Engineer: The site's most distinctive residue is a loop arginine, which meets two acidic side chains of our 92-residue starting minibinder. The target is a bacterial cytokinin riboside 5'-monophosphate phosphoribohydrolase.

Target sequence: MDKQTTITLKKVCVYCASSDQCDQVYKEAAFEVGSQLAKNGVSIVYGGSSSGLMGSLADGAIKHGGKITGILPEFLNSVERVHTGLDDLIFVKDLHERKRLMIEGVDGVVSLPGGTGTFEELLEAMTWKRLGLYLNPIILVNTKNYFEPLIQLIEKAITERFLTPDQRQIFKIINFPGELISILKNNN

Starting binder: MTPLERYLARLNARGAITDRERAYLTALWERLDRRMMRIERPAVDAGEPPSPRDQARIDALLRRMLRIAVVLNKARRVDRERRARGGGGRRR

Backbone model:
């Protein structure tokens, strides 16, 4: 009973790469994440780019009529091409404000694969949840087992007693985008 | 202010855009994106940052592309809001 609480799923933020040169399977998974969220009436907050996984995520959401908001630093970034199909585009002063605004009021954090910027965002969200400052799910979309080295590092930190065993529960892993909505709605 | 910047400012102030205006801006954004990628290509192939001159050209193109994206994104939001109130699609 207490573990079967269903939350209303209205808004998630998604962390992912904007790099265009990754394997197509990553882009396909990002597109499907966007599609699944949009089909279920869940709005998306993301980094605002039309490139790479960010672009694929946004395209999937838009194809299915989803609401999508991009949050972009006021500084132009030569690697980020702002998406032309967004419902909202919010400018912020710096990357700290971007991270804060992306997670504000969301019912879930979803991480697709990415580089150091994605890892920074994901680890900050994990730290907020560990400290009780963020209470909702954190879901890793583990396409091609991309996150396995990160998972192993966290397990090593538990073994070496930098984290406690219960802190492994901070995030959950799915292998396929089709699992996403069920795991987000069953917050536990 | 360039004629393009003045045009984009007018469209942004209006909010809603026609299908013809959307098609024009989308095509323009794509042309600018292709031009930017051509300028980047030698540096990408070499695994190096663009020259300072090429970087300035890229930055100028990105600024124009951003202004176009702002207009297109606002128009999408305006259209969504009108459909939610029962207003329906764009006028030609």
């Amino acid at each position: 009973m207490d573990k079967q609480t269903t939350i209303t799923l209205k808004k998630v933020c998604v962390y992912c790469a904007s790099s265009d040169q990754c394997d197509q399977v990553y882009k396909e998974a990002a597109f499907e994440v966007g599609s699944q969220l949009a089909k279920n009436g869940v709005s998306i907050v993301y980094g605002g780019s039309s490139s790479g996984l960010m672009g694929s995520l946004a395209d999937g959401a838009i194809k299915h009529g989803g609401k999508i908001t991009g949050i972009l630093p006021e500084f132009l970034n030569s690697v980020e091409r702002v998406h032309t199909g967004l419902d909202d585009l919010i400018f912020v002063k710096d990357l700290h404000e971007r991270k804060r605004l992306m997670i504000e009021g969301v019912d879930g954090v979803v991480s697709l694969p990415g580089g150091t910027g994605t890892f920074e965002e994901l680890l900050e969200a994990m730290t907020w949840k560990r400290l009780g400052l963020y209470l909702n799910p954190i879901i890793l979309v583990n396409t091609k087992n991309y996150f396995e080295p990160l998972i192993q590092l966290i397990e090593k930190a538990i073994t070496e007693r930098f984290l406690t065993p219960d802190q492994r529960q901070i995030f959950k892993i799915i292998n396929f985008p089709g699992e996403l909505i069920s795991i987000l709605k069953n917050n536990n | 202010m360039t004629p393009l910047e003045r045009y984009l400012a007018r469209l942004n102030a209006r909010g809603a855009i026609t299908d013809r205006e959307r098609a024009y801006l989308t095509a323009l954004w794509e042309r600018l994106d292709r031009r930017m990628m051509r300028i980047e290509r030698p540096a990408v192939d070499a695994g190096e940052p663009p020259s300072p001159r090429d970087q300035a050209r890229i930055d100028a193109l990105l600024r124009r592309m951003l202004r176009i994206a702002v207009v297109l994104n606002k128009a999408r939001r305006v259209d969504r809001e009108r459909r939610a109130r029962g207003g329906g699609g764009r006028r030609r």

Analyst: Every structure and outcome here comes from computation rather than measurement.

Engineer: If we introduce Leu66Ile/Leu72Phe, should we expect the binder to improve?

Analyst: No, expect a large decline. On the binder's third helix, Leu66 rests against target Val82 and Phe91, and Leu72 against target Thr84. The replacements are still hydrophobic, so shape may matter, but the variant has no reliable placement and neither mutation is isolated.

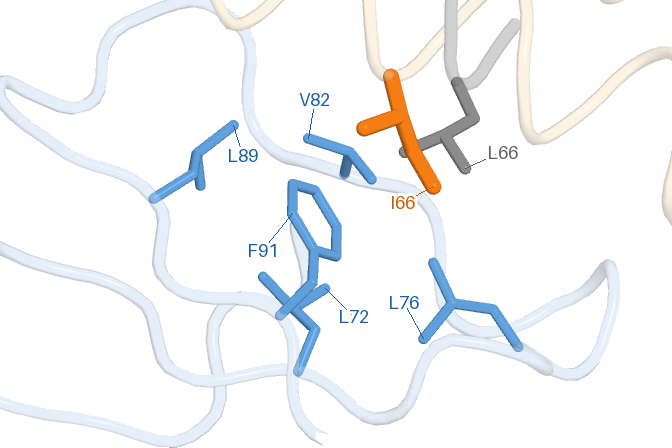
Leu66Ile near target Val82 and Phe91, with the old side chain gray, the new one orange and target residues blue. In every panel, a dashed line is a polar contact in that particular model; only those that persist from model to model count as bonds in the text.

Engineer: Where does Leu66Arg/Leu72His belong: stronger binder, weaker binder, or no change?

Analyst: Weaker binder, by prediction. Again the new contacts are uncertain. Arginine may be a poor neighbor for the target's nonpolar Val82 and Phe91, though the histidine could also contribute.

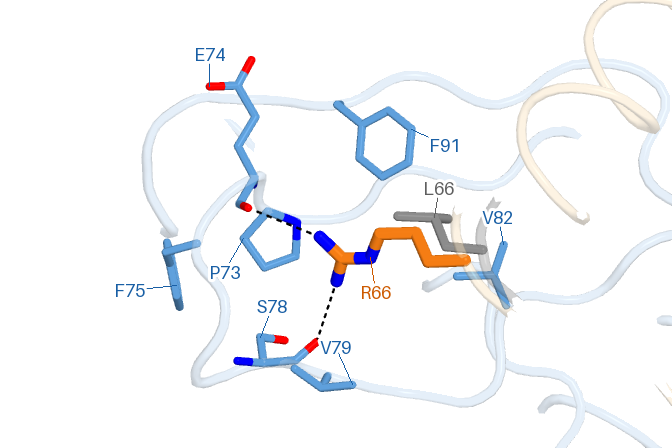
Leu66Arg with target Ser78, Val82 and Phe91.

Engineer: How would binding shift with Asn73Val/Arg77Lys?

Analyst: It is predicted to strengthen greatly. Binder Asn73 hydrogen-bonds to the target backbone at His83, Gly85 and Leu86. Valine gives up those bonds, stays against target Thr84 and Leu86, and reaches Asp88 and Leu89. Binder Lys77 keeps the salt bridge to target Asp88 and adds packing there. Nonpolar packing may outweigh the lost bonds, but the credit belongs to the pair, which is carried forward.

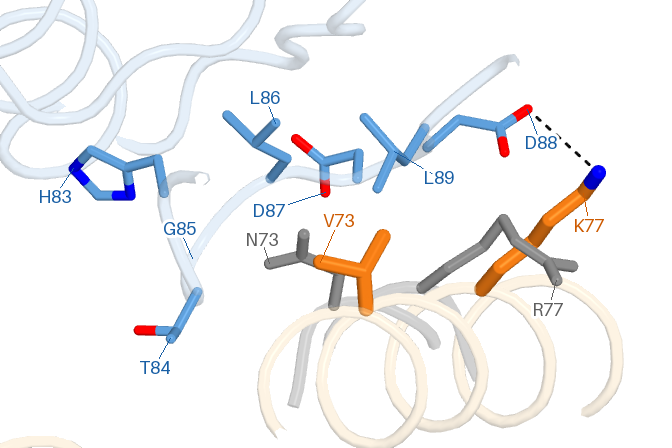
Asn73Val/Arg77Lys along target His83 through Leu89.

Engineer: On that background, is the Leu62Tyr variant a stronger binder?

Analyst: No, it is modelled as weaker. Binder Leu62 lies against target Ser78, Val79 and Arg81. Tyrosine instead touches target Asn77 and Ser78 and hydrogen-bonds to nearby backbone. Binder Glu40 gains a salt bridge to target Arg81, but binder Arg63, Leu66 and Ala69 lose contacts, suggesting that the ring disturbs the surrounding fit.

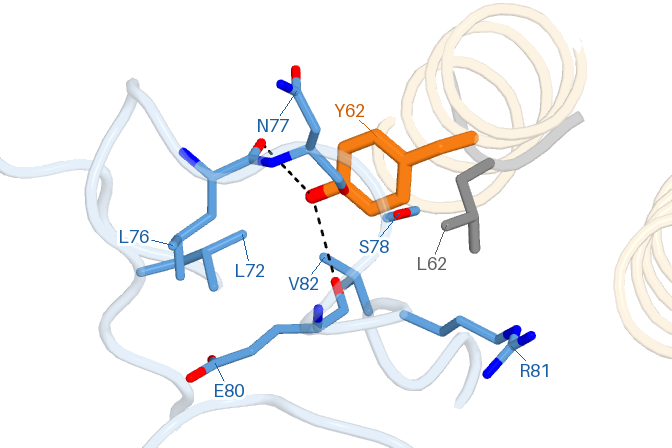
Leu62Tyr near target Asn77, Ser78, Glu80 and Arg81.

Engineer: Should we expect Met36Tyr to improve the binder?

Analyst: No, expect no meaningful change. Either side chain on the second helix leans on target Arg81. A new contact between binder Val44 and target Gln21 brings no evident benefit, and methionine stays.

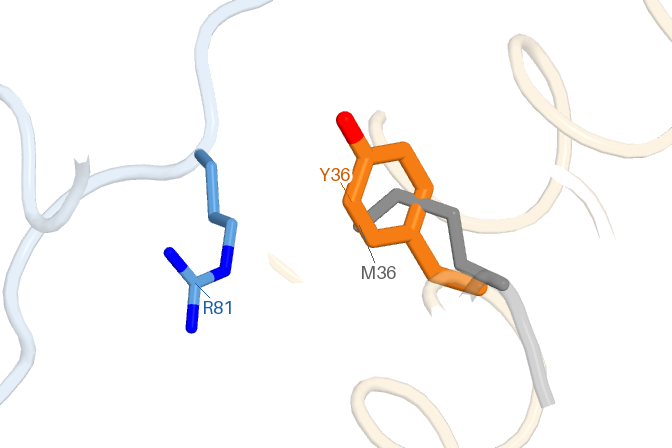
Met36Tyr beside target Arg81.

Engineer: How would you sort Ala69Trp/Arg80Thr: stronger, weaker, or unchanged?

Analyst: Much weaker, the prediction says. Binder Ala69 sits against target Val82 and Thr84, where tryptophan may not fit, and threonine lacks the charge for binder Arg80's salt bridge to target Asp87. With no trustworthy bound structure, both explanations remain inferences.

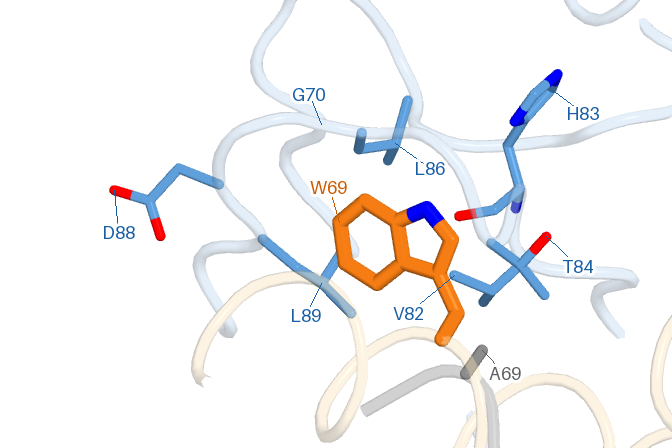
Ala69Trp, overlaid on the earlier design's pose, near target Val82, His83 and Thr84.

Engineer: What happens to binding if the binder takes on Lys77Pro?

Analyst: It is expected to weaken sharply. Proline cannot replace lysine's salt bridge to target Asp88, and it tends to break helices. Either could matter, though the variant cannot be placed with confidence.

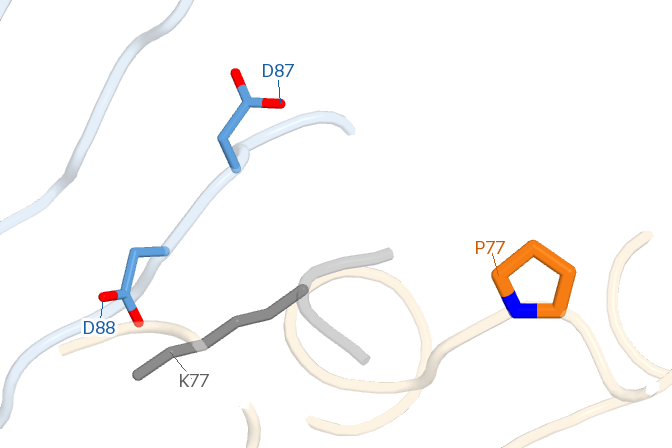
Lys77Pro, overlaid on the earlier design's pose, near target Asp87 and Asp88.

Engineer: Is the Asp59Arg/Arg76Lys variant a stronger binder?

Analyst: Yes, it is predicted to be stronger. Binder Asp59 only grazes target Ser78, whereas arginine settles against it. Binder Lys76 keeps the salt bridge to target Asp87 and the hydrogen bond to Gly85, loses the bond to Leu86, and shifts its packing from Gly85 to Asp87. This trial cannot separate the mutations, and both join the best design so far.

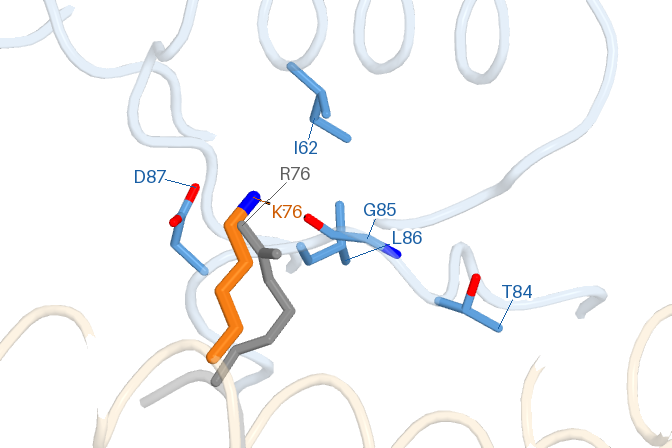
Arg76Lys beside target Gly85, Leu86 and Asp87.

Engineer: If we add Leu72Tyr, should we expect an improvement?

Analyst: No, expect a steep decline. Both side chains touch target Thr84, and binder Met65 gains contact with target Arg81, so the contacts do not explain it. Ring-bearing replacements here also accompany the earlier declines, suggesting that leucine's shape suits this position.

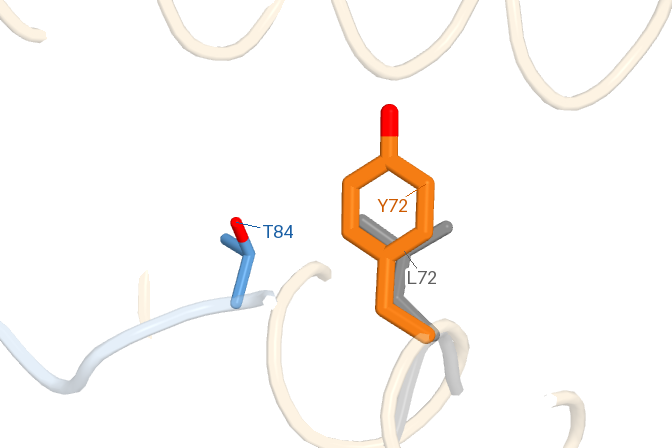
Leu72Tyr beside target Thr84.

Engineer: Which bin takes Arg59Gln: stronger, weaker, or no change?

Analyst: No change is predicted. Glutamine meets target Ser78 as arginine does, so a positive charge seems unnecessary here. Arginine is retained.

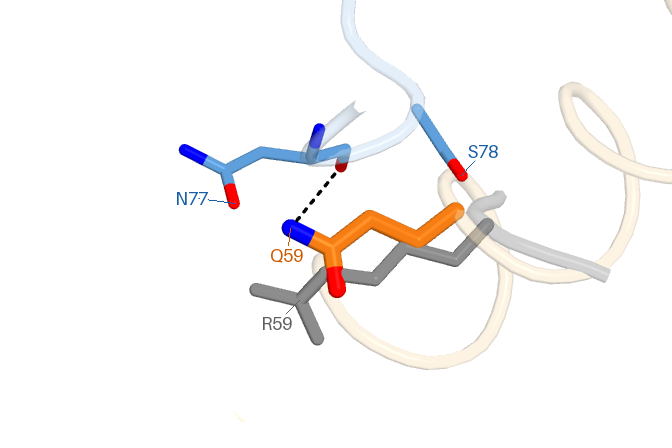
Arg59Gln near target Asn77 and Ser78.

Engineer: How would binding respond to Leu62Gln/Arg80Lys?

Analyst: It is computed to weaken. Binder Gln62 still touches target Ser78 and Val79 and adds a backbone hydrogen bond to the latter, but leaves Arg81. Binder Arg63 also loses target Ser78. Binder Lys80 preserves the salt bridge to target Asp87, so losing leucine is the likelier cause, consistent with the Leu62Tyr trial.

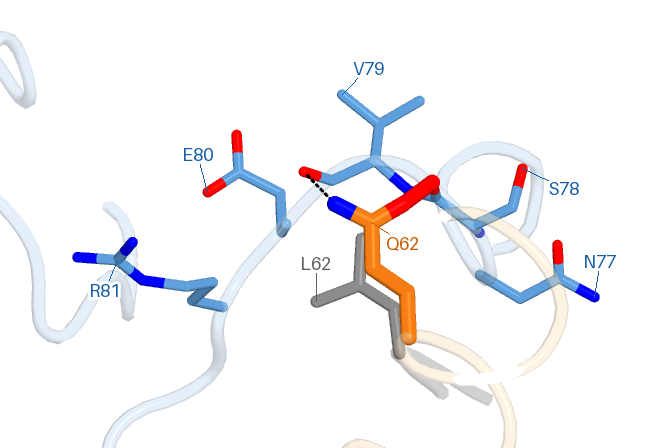
Leu62Gln near target Ser78, Val79 and Arg81.

Engineer: Does Asp33Leu/Leu66Ala make a stronger binder?

Analyst: No, a weaker one is expected. Binder Leu33 still touches target Arg81 but cannot form aspartate's salt bridge. Binder Ala66 keeps target Asn77 and Val82 yet falls short of Phe91. Either loss could account for the decline.

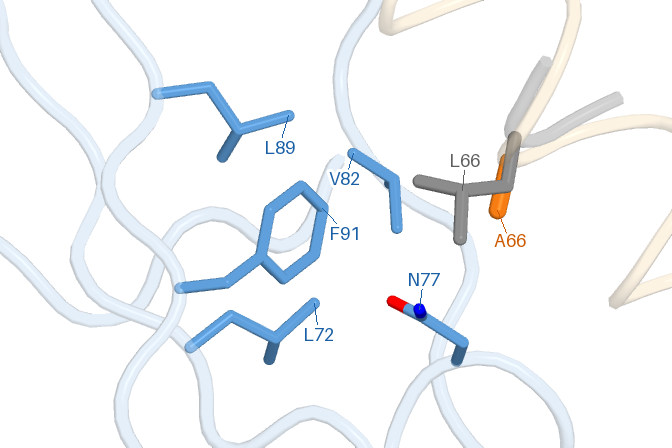
Leu66Ala with target Asn77, Val82 and Phe91.

Engineer: Should we expect a gain from Ala69Gly/Arg80Tyr?

Analyst: No, expect a large decline. Without alanine's methyl group, binder Gly69 scarcely reaches target Val82 and Thr84, and it may loosen the helix. Binder Tyr80 trades the salt bridge to target Asp87 for contact with Lys67. Their separate costs are unknown.

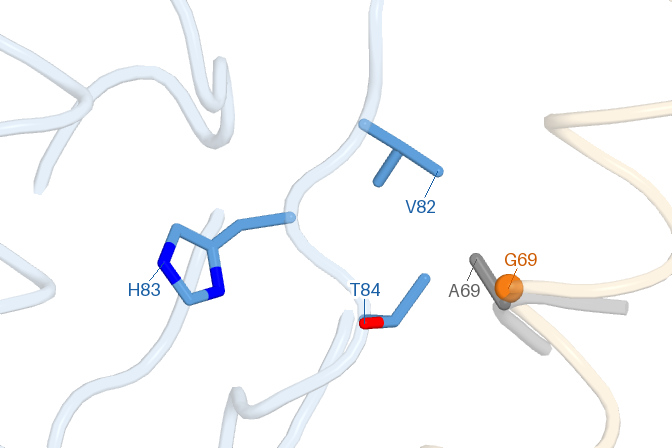
Ala69Gly near target Val82, His83 and Thr84.

Engineer: Does Asp33Asn/Val70Ile count as stronger, weaker, or no change?

Analyst: No change, as modelled. Binder Asn33 replaces the salt bridge to target Arg81 with a hydrogen bond, while binder Ile70 touches target Phe91 as valine does. A neutral polar partner may suffice for that arginine, unless the mutations offset each other. Neither is kept.

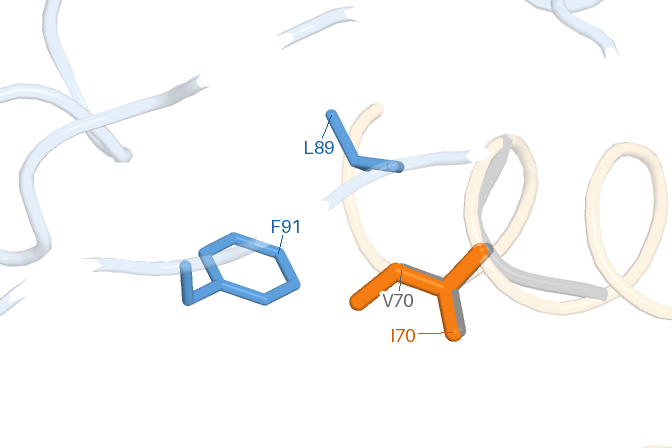
Val70Ile near target Leu89 and Phe91.

Engineer: How would binding shift with Lys76Asn?

Analyst: It is predicted to strengthen. Binder Asn76 gives up the salt bridge to target Asp87 and hydrogen-bonds to the backbone of Thr84 and Leu86 instead of Gly85. Meanwhile binder Arg80, still paired with target Asp87, gains backbone bonds to Gly65 and Gly66 and contact with Lys67. The shorter side chain may let this end of the helix seat better. The mutation is kept.

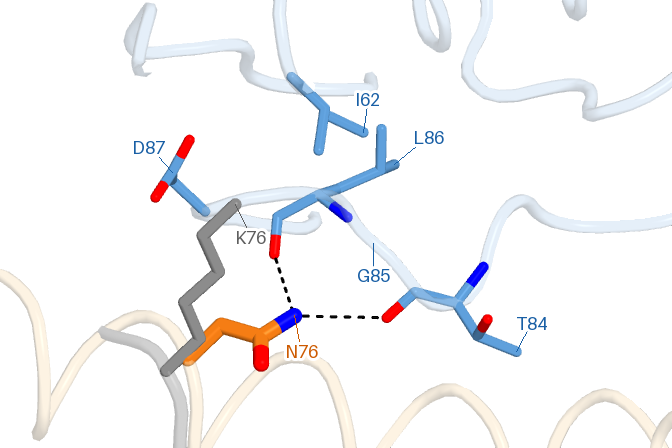
Lys76Asn beside target Thr84, Gly85, Leu86 and Asp87.

Engineer: Which design is best overall?

Analyst: The one carrying Asp59Arg/Asn73Val/Arg76Asn/Arg77Lys. It is predicted to bind far better than the start, with a confidently modelled interface.

Final binder: MTPLERYLARLNARGAITDRERAYLTALWERLDRRMMRIERPAVDAGEPPSPRDQARIRALLRRMLRIAVVLVKANKVDRERRARGGGGRRR

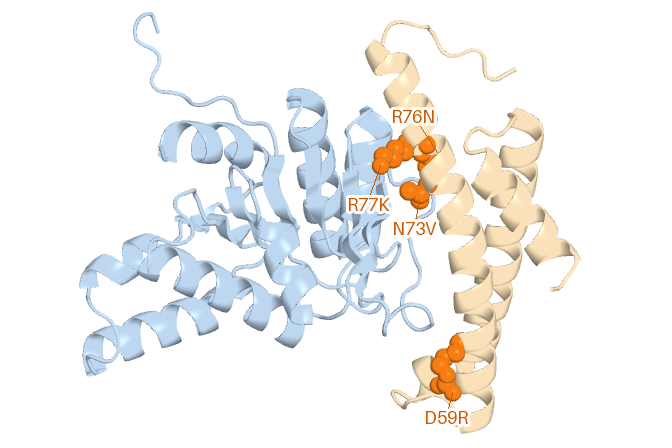
The final complex, with the target pale blue, the binder pale orange and side chains that differ from the start as orange spheres.

Engineer: What does this target want from a binder?

Analyst: The predictions favor a helix with a nonpolar middle and a polar end. Binder Leu62 covers target Ser78, Val79 and Arg81, binder Leu66 spans target Val82 and Phe91, and binder Val70 also meets that phenylalanine. Around target Val82, Thr84 and Leu86, they favor the binder's small Ala69 and aliphatic Leu72 and Val73, though the evidence at binder positions 66, 69 and 73 comes from paired mutations.

At the polar end, they favor binder Asn76 bonding to the target backbone, with positive side chains at binder positions 77 and 80 facing target Asp88 and Asp87. From the second helix, binder Trp29 and Asp33 meet target Arg81. Binder positions 36 and 59 allow some variation.

The predictions argue against rings at binder positions 62 and 72, proline in the contact helix and, less certainly, resizing Ala69 or replacing Leu66. An added hydrogen bond does not reliably make up for lost packing.